# Side-chain swaps in a nanobody against a Bacillota transglycosylase

The target is a transglycosylase from Bacillota, possibly a single domain of it. The site combines a helical face, where aromatic and charged side chains mingle, with a region of strands and loops.

Target sequence: MKNTYCDKCKKGFIVEVKSEQLEGNIERVYFTCPHCGEDYTSYYTNVLVQIKQRKVRELAEKFEKERNPLKAEKIFKQYQKAKKTVGEEMEKLRKRIQASTN

Starting nanobody (VHH): QVQLQESGGGLVQAGGSLRLSCTTSGLTFILYELSWFRQAPGEEREFVGAISWIEDSTDYADSVKGRFTISRDNAKNTFYLQMNSLKTEDTAVYYCAALDLLLNPNRVLYDYWGQGTQVTVSS

Here is the predicted structure of the unmutated complex.
Amino acid sequence: MKNTYCDKCKKGFIVEVKSEQLEGNIERVYFTCPHCGEDYTSYYTNVLVQIKQRKVRELAEKFEKERNPLKAEKIFKQYQKAKKTVGEEMEKLRKRIQASTN
Amino acid sequence: QVQLQESGGGLVQAGGSLRLSCTTSGLTFILYELSWFRQAPGEEREFVGAISWIEDSTDYADSVKGRFTISRDNAKNTFYLQMNSLKTEDTAVYYCAALDLLLNPNRVLYDYWGQGTQVTVSS
């Protein structure tokens, strides 16, 4: 059973997701090819990103429970805005870590 | 905590139909992309199809287009794979999977998988 192919050695494998703590309270979520050891970062996260993600999940749950269509539309717009902000914060983290390792 | 459970697999004759169910718990649909995969013995796991909540749109592998339909019932926390005009080549273990779009905005990996349900198509 396999989930992906390794870009380096072209062999398939079942992904095992791992995490490690980096400087600045940043967590790297990654996996490795068990055949050649090639390392793949899935994403970076920190407490700020996680707090913002919690807000997005709360809005999603509120949207799912709301029966009034006008209120639901308002919540959905808030959800979309919050989700966009999380994406931007995660991309900033990715760029910051990549800059510090170059 | 997200959990997925497939059901509805079994033995069916070629040309027949079968509906698989994936019951979810802990899943808020707009946060996830929901998909079906299958794996025959000795082969790689193969994408079958996906459904997106926002667009209520479906995407299917070429080998199943026109024969398989994915749908969902949010009130039952369940999504379905309706399989029609079944062929012996459709014999496989079928898995449902969910991708947390908030954690994986680039869609690198599916985060949650069911345990699988066997579908056997006899000639």

All structures and outcomes here are computed predictions, and none comes from an experiment. Residues are numbered sequentially along each chain, without an antibody numbering scheme.

At the outset, the binder's CDR1 and CDR2 loops meet the helical face around target Ala60, Phe63 and Tyr79, while CDR3 stretches from target Arg57 to strand residues Phe31 and Tyr43. Each mutant is made from the best design so far, the incumbent, and compared with it. Swaps always refer to the binder.

## Ser52Arg/Ile54Asp

In CDR2, Ser52 has no stable partner and Ile54 only grazes target Phe76. By the model's reckoning, this mutant is a stronger binder than the starting design, and it becomes the incumbent.

Asp54 rests against target Phe76, hydrogen-bonds to Tyr79 and forms a salt bridge with Lys83. Arg52 puts a positive charge near that same lysine, so the aspartate is the likelier source of the gain, though the swaps are not separated.

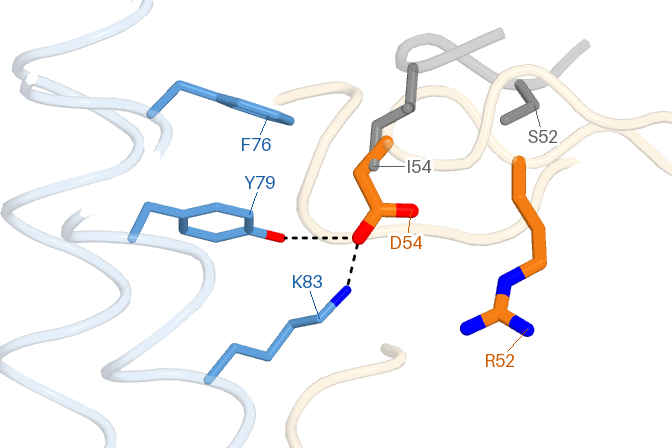
Ile54Asp and Ser52Arg, with old side chains gray and new ones orange, beside target Phe76, Tyr79 and Lys83 in blue. Throughout, dashed lines are the polar contacts of just the one model drawn; the text counts only contacts that most of the models share.

## Leu27Phe/Asp54Gln

Leu27 in CDR1 brushes target Glu64, and Asp54 holds the contacts just described. Leu27Phe/Asp54Gln probably impairs binding and is dropped. No reliable pose emerges. Neutral glutamine cannot form a salt bridge, which may explain the loss, although Phe27 could contribute.

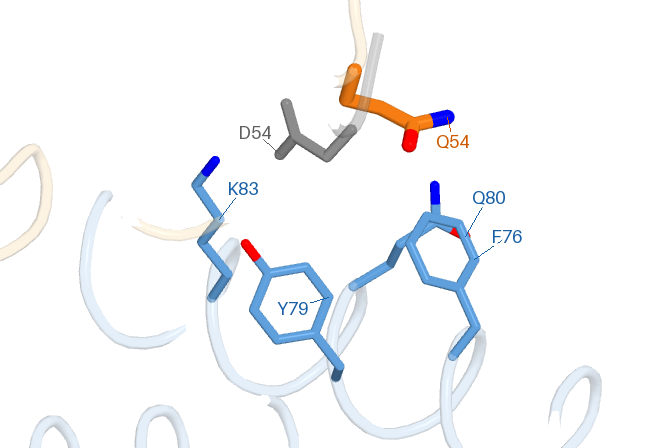
Asp54Gln with target Phe76, Tyr79, Gln80 and Lys83.

## Thr28Asp/Trp53Phe/Arg107Asp

Thr28 in CDR1 lies against target Ala60, Trp53 in CDR2 against target Phe63 and Phe76, and Arg107 in CDR3 has no lasting contact. Against the incumbent, this mutant likely loses on binding. Its placement is uncertain, so the effects of a smaller ring and added negative charge cannot be untangled.

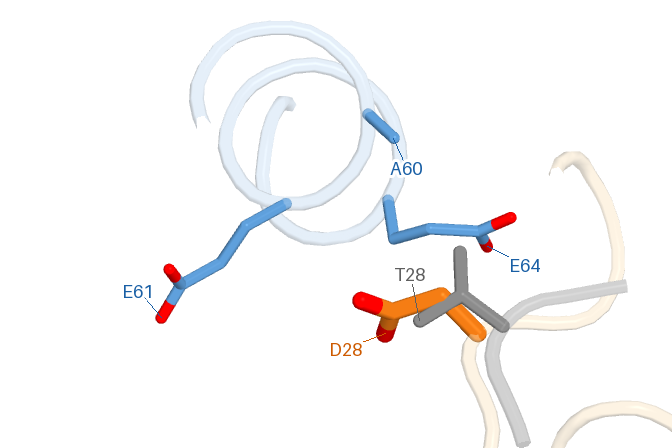
Thr28Asp with target Ala60, Glu61 and Glu64.

## Leu101Thr

Leu101 in CDR3 makes no consistent contact. In the Leu101Thr mutant, the binder's predicted hold on the target is stronger, and the swap is kept.

Thr101 hydrogen-bonds to target Lys83, and binder Leu31 now reaches target Tyr79. A small side chain with a hydroxyl plausibly suits the lysine's charged tip, to which leucine offers no partner.

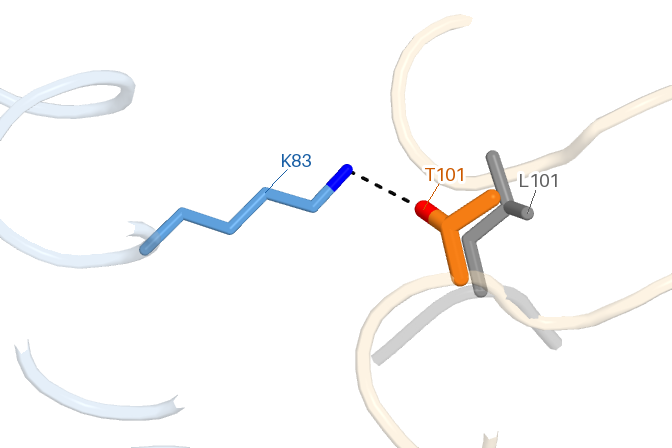
Leu101Thr with target Lys83.

## Phe29Leu/Pro105Gln

Phe29 in CDR1 hydrogen-bonds through its backbone to target Glu64, while Pro105 in CDR3 skims target Met90. The mutant is predicted to bind more strongly than the incumbent and replaces it.

The contacts do not explain why. Leu29 only brushes target Glu64, Gln105 has no settled partner in this structure, and binder Leu109 loses its packing against target Thr4.

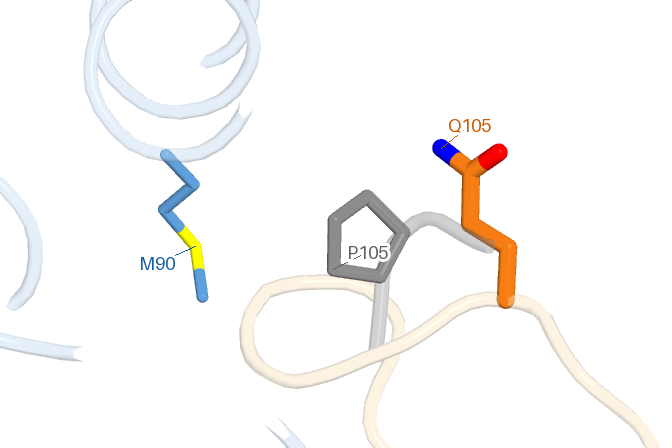
Pro105Gln with target Met90.

## Leu29Arg/Ile30Tyr/Thr101Pro

Leu29 grazes target Glu64, and Thr101 bonds to target Lys83. Ile30 in CDR1 nestles among target Ala60, Phe63 and Tyr79, its backbone hydrogen-bonded to that tyrosine. In this binder, the swaps sharply reduce predicted binding.

The mutant has no dependable pose. Tyrosine may be too large for the isoleucine's space, and proline lacks threonine's hydroxyl, but no single swap can be blamed.

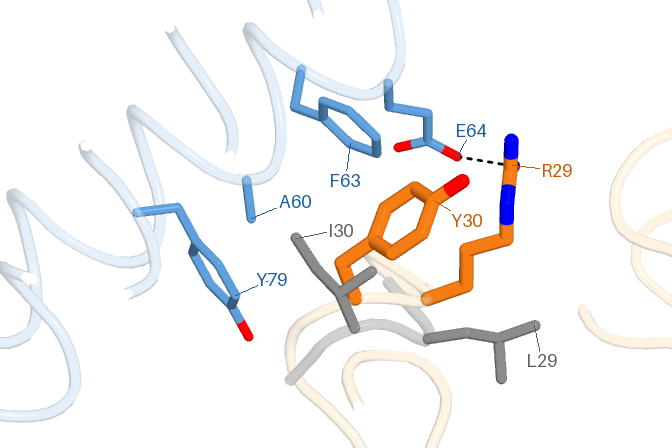
Ile30Tyr and Leu29Arg with target Ala60, Phe63, Glu64 and Tyr79.

## Leu102Phe

Leu102 in CDR3 sits among target Gln53, Val56, Arg57 and Val86, with a hydrogen bond from its backbone to the glutamine. By the model's reckoning, the Leu102Phe mutant is a far weaker binder than the incumbent. It cannot be placed reliably. Since phenylalanine is also hydrophobic, the likely trouble is the size and shape of its rigid ring.

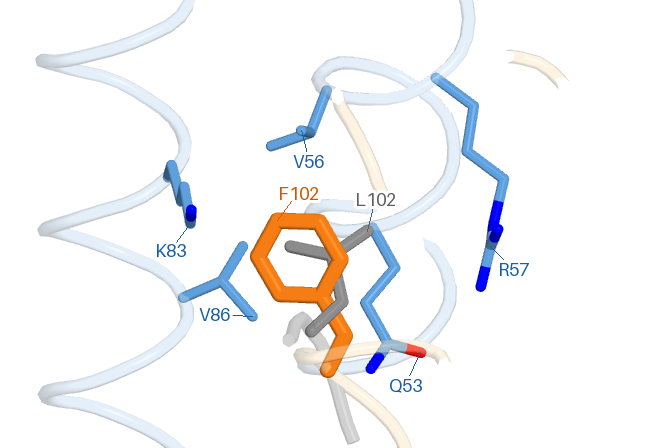
Leu102Phe with target Gln53, Val56, Arg57, Lys83 and Val86.

## Asp54Met/Leu103Trp

Asp54 engages target Phe76, Tyr79 and Lys83, and Leu103 in CDR3 leans on target Tyr43. Asp54Met/Leu103Trp probably impairs binding severely. The bound arrangement is unresolved, but methionine cannot reproduce aspartate's polar bonds, and tryptophan may crowd the strand.

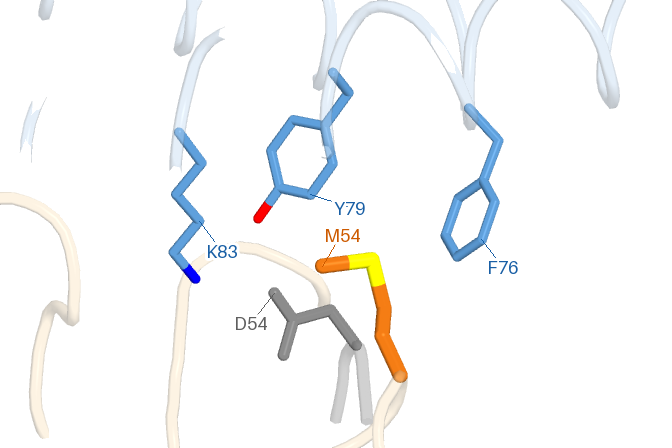
Asp54Met with target Phe76, Tyr79 and Lys83.

## Leu99Lys/Val108Ser/Leu109Tyr

Within CDR3, Leu99 has no regular partner, Val108 touches target Phe31, and Leu109 touches target Val15 and Phe31. Against the incumbent, this mutant likely wins on binding, and all its swaps carry forward.

Tyr109 covers target Lys2, Val15, Val17 and Phe31. Ser108 makes only glancing contact, and Lys99 stays unengaged. Binder Asn106 gains a backbone-to-backbone hydrogen bond with target Ser42, while binder Arg107 bonds to target Thr4 and the backbone of Tyr5. The broader ring may help seat the loop along the strands, though its share is not isolated.

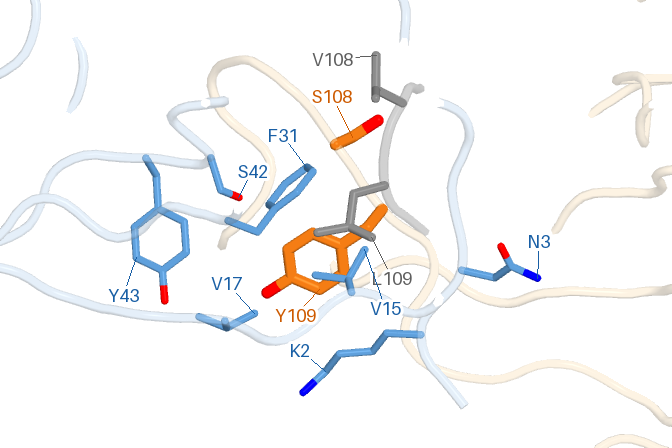
Leu109Tyr and Val108Ser with target residues including Lys2, Val15, Val17 and Phe31.

## Ile30Ser/Asp54His

Ile30 fits against target Ala60, Phe63 and Tyr79, and Asp54 bonds to target Tyr79 and Lys83. In this mutant, the binder's modelled hold on the target is much weaker.

The nanobody shifts: Ser30 meets target Phe76, His54 hardly reaches target Gln80, and binder Leu31 leaves target Arg57 for Glu64. Losing hydrophobic bulk and a salt bridge together probably unseats the binder from its place on the helices.

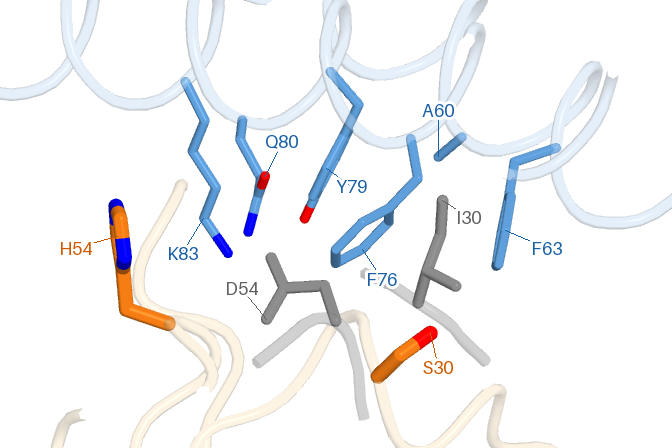
Ile30Ser and Asp54His with target Ala60, Phe63, Phe76, Tyr79, Gln80 and Lys83.

## Thr28Gly/Asp111Asn

Thr28 now rests on target Ala60, Glu61 and Glu64, while Asp111 in CDR3 lightly touches target Met1 and Lys2. The mutant is expected to bind less strongly than the incumbent.

Gly28 merely grazes target Glu64, and Asn111 has no stable contact. A new bond from binder Ile30's backbone to that glutamate does not appear to compensate. Lost threonine packing is a plausible cause, though the lost charge may also matter.

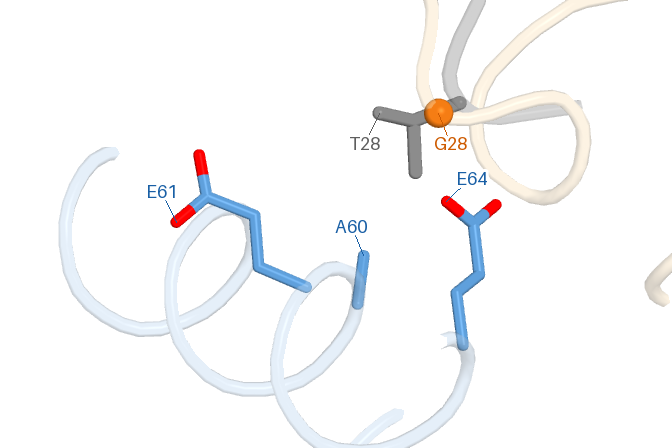
Thr28Gly with target Ala60, Glu61 and Glu64.

## Gln105Ser

Unengaged when it first appeared, Gln105 is well connected in the current incumbent. It pairs backbones with target Ser42, lies against Tyr43, Met90 and Arg94, and hydrogen-bonds to the backbones of Tyr44 and Met90. In this binder, Gln105Ser reduces predicted binding.

Ser105 contacts only target Ser42, and binder Arg107 loses its bonds to target Thr4, Tyr5 and Thr41. Serine seems too short to bridge strand and helix.

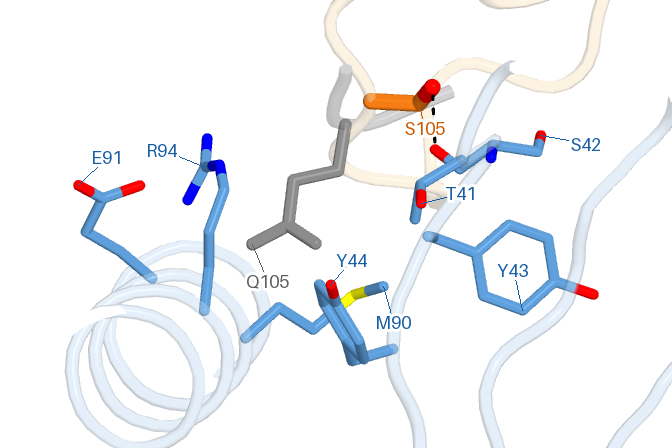
Gln105Ser with target residues including Ser42, Tyr43, Tyr44, Met90 and Arg94.

## Asp100Tyr/Thr101Trp

In CDR3, Asp100 forms a salt bridge with target Arg57, and Thr101 hydrogen-bonds to target Lys83. By the model's reckoning, this mutant is a much weaker binder than the incumbent. No trustworthy pose results. Bulky aromatics are presumably poor substitutes for the small polar partners of these basic residues.

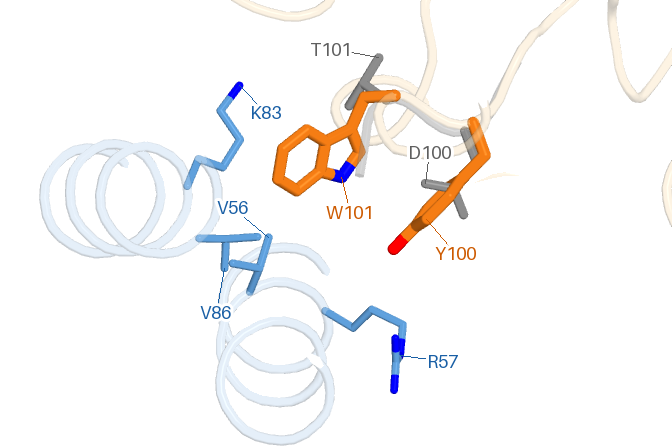
Asp100Tyr and Thr101Trp with target Val56, Arg57, Lys83 and Val86.

## Thr28Pro

Thr28, in contact with target Ala60, Glu61 and Glu64, is here changed alone. Thr28Pro probably impairs binding.

Pro28 keeps only target Ala60. Farther away, binder Ser108 and Tyr109 gain hydrogen bonds, while Arg107 loses its bond to target Thr4 and some framework packing disappears. As with glycine, reduced contact with the target's glutamates may be the cost.

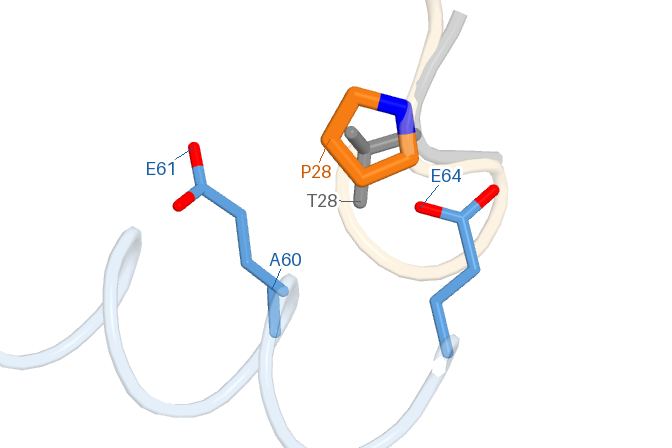
Thr28Pro with target Ala60, Glu61 and Glu64.

## Leu29Pro/Arg107Val/Tyr110Gly

Leu29's backbone now bonds to target Glu64, and Tyr110 in CDR3 skims the target's N-terminus. Arg107 forms a salt bridge with target Asp7, lies against Phe31 and Tyr40, and hydrogen-bonds with Thr4, Tyr5, Thr41 and Ser42. Against the incumbent, this mutant likely loses heavily on binding.

Val107 retains only target Tyr40, and Gly110 makes faint contact. Pro29 touches target Glu64 but has no backbone NH to donate. The vanished arginine network is the likeliest cause, though the other swaps may add to it.

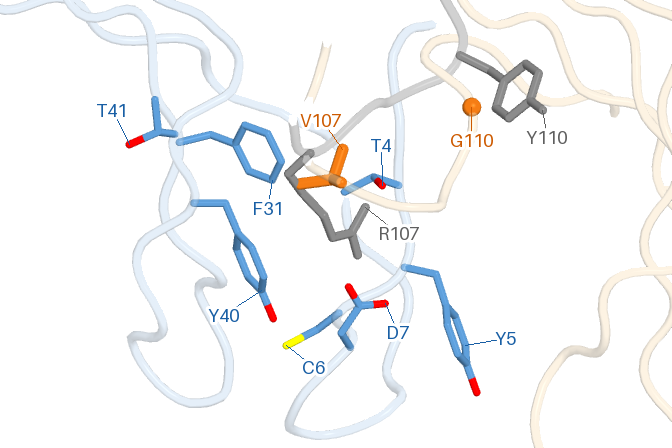
Arg107Val and Tyr110Gly with target residues including Thr4, Tyr5, Asp7, Phe31 and Tyr40.

## Leu31Tyr/Leu103Ile/Tyr112Gln

Leu31 in CDR1 touches target Arg57, Ala60 and Tyr79. In CDR3, Leu103 meets target Tyr43 and Tyr112 grazes target Met1. In this mutant, the binder's computed hold on the target is far weaker.

Local contacts explain little: Tyr31 and Ile103 keep the same partners, Tyr31 adds a hydrogen bond to target Arg57, and Gln112 brushes target Lys2. However, binder Asn106 and Arg107 lose bonds to target Ser42 and Thr4 respectively, suggesting that CDR3 sits less well.

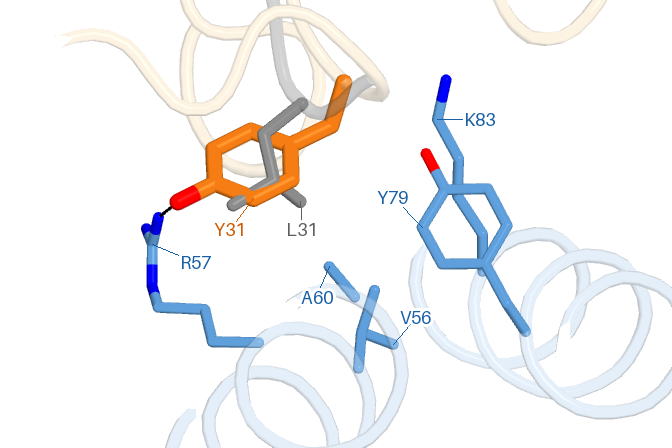
Leu31Tyr with target Val56, Arg57, Ala60, Tyr79 and Lys83.

## Leu103Ile/Tyr109Met

Leu103 leans on target Tyr43, and Tyr109 spans target Lys2, Val15, Val17 and Phe31. The mutant is predicted to bind less strongly than the incumbent.

Ile103 keeps its partner, but Met109 misses both target valines. Binder Arg107 loses bonds to target Thr4 and Tyr5, although binder Asp111 gains a salt bridge with target Lys2. Narrower coverage at position 109 may be responsible, but Leu103Ile, shared with the previous mutant, is also suspect.

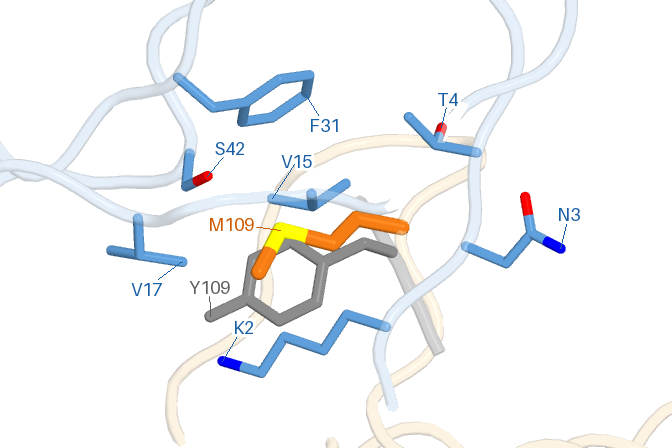
Tyr109Met with target residues including Lys2, Val15, Val17 and Phe31.

## Leu102Arg

Leu102 now lies against target Val56, Arg57 and Lys83, its backbone still bonded to Gln53. In this binder, Leu102Arg greatly reduces predicted binding. No convincing pose is found. Like phenylalanine, arginine may overfill the space, and it would also bring positive charge between basic target residues.

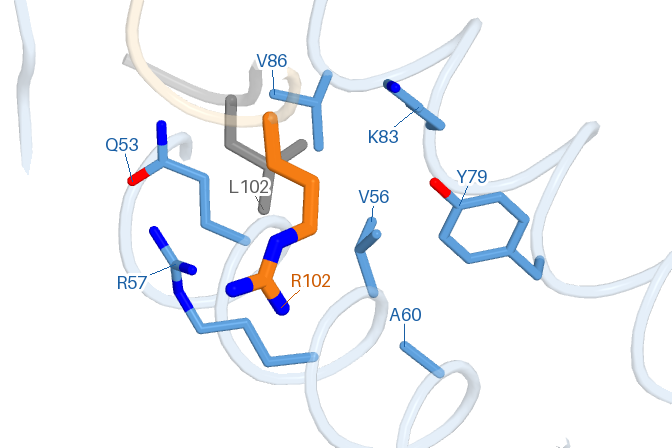
Leu102Arg laid onto the incumbent's pose, with target residues including Gln53, Val56, Arg57 and Lys83.

## The resulting design

The best design overall carries Ser52Arg/Ile54Asp, Leu101Thr, Phe29Leu/Pro105Gln and Leu99Lys/Val108Ser/Leu109Tyr. It is predicted to bind far better than the starting nanobody, with a confidently modelled interface.

Final sequence: QVQLQESGGGLVQAGGSLRLSCTTSGLTLILYELSWFRQAPGEEREFVGAIRWDEDSTDYADSVKGRFTISRDNAKNTFYLQMNSLKTEDTAVYYCAAKDTLLNQNRSYYDYWGQGTQVTVSS

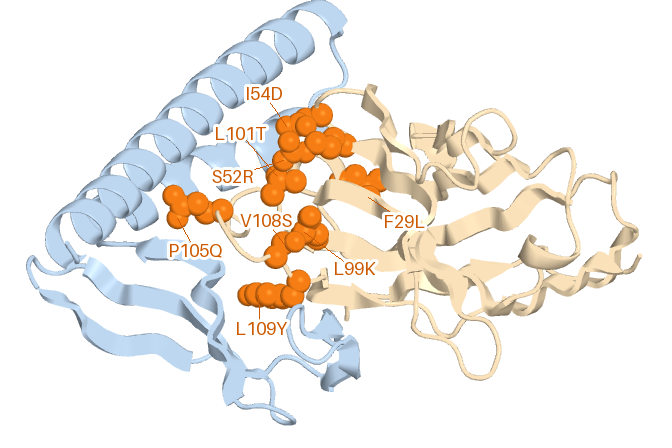
The whole final complex, with the target pale blue, the binder pale orange and side chains that differ from the start as orange spheres.

## What this target wants from a binder

On the helical face, the predictions favor compact polar partners for the target's basic residues: binder Asp54 and Thr101 for Lys83, and binder Asp100 for Arg57. Alongside these, they favor medium-sized aliphatic side chains at binder positions 30, 31, 102 and 103, and threonine at 28.

Along the strands, they favor CDR3 side chains with reach: Gln105 to bridge strand and helix, Arg107 to meet target Asp7 and nearby hydrogen-bond partners, and Tyr109 to cover target Val15, Val17 and Phe31.

Single swaps argue most directly against phenylalanine or arginine at binder position 102, serine at 105, proline at 28 and a return to leucine at 101. Combined swaps suggest, less certainly, that a design should avoid removing the charges at 54, 100 and 107 or putting large aromatics at 30, 31, 100, 101 and 103.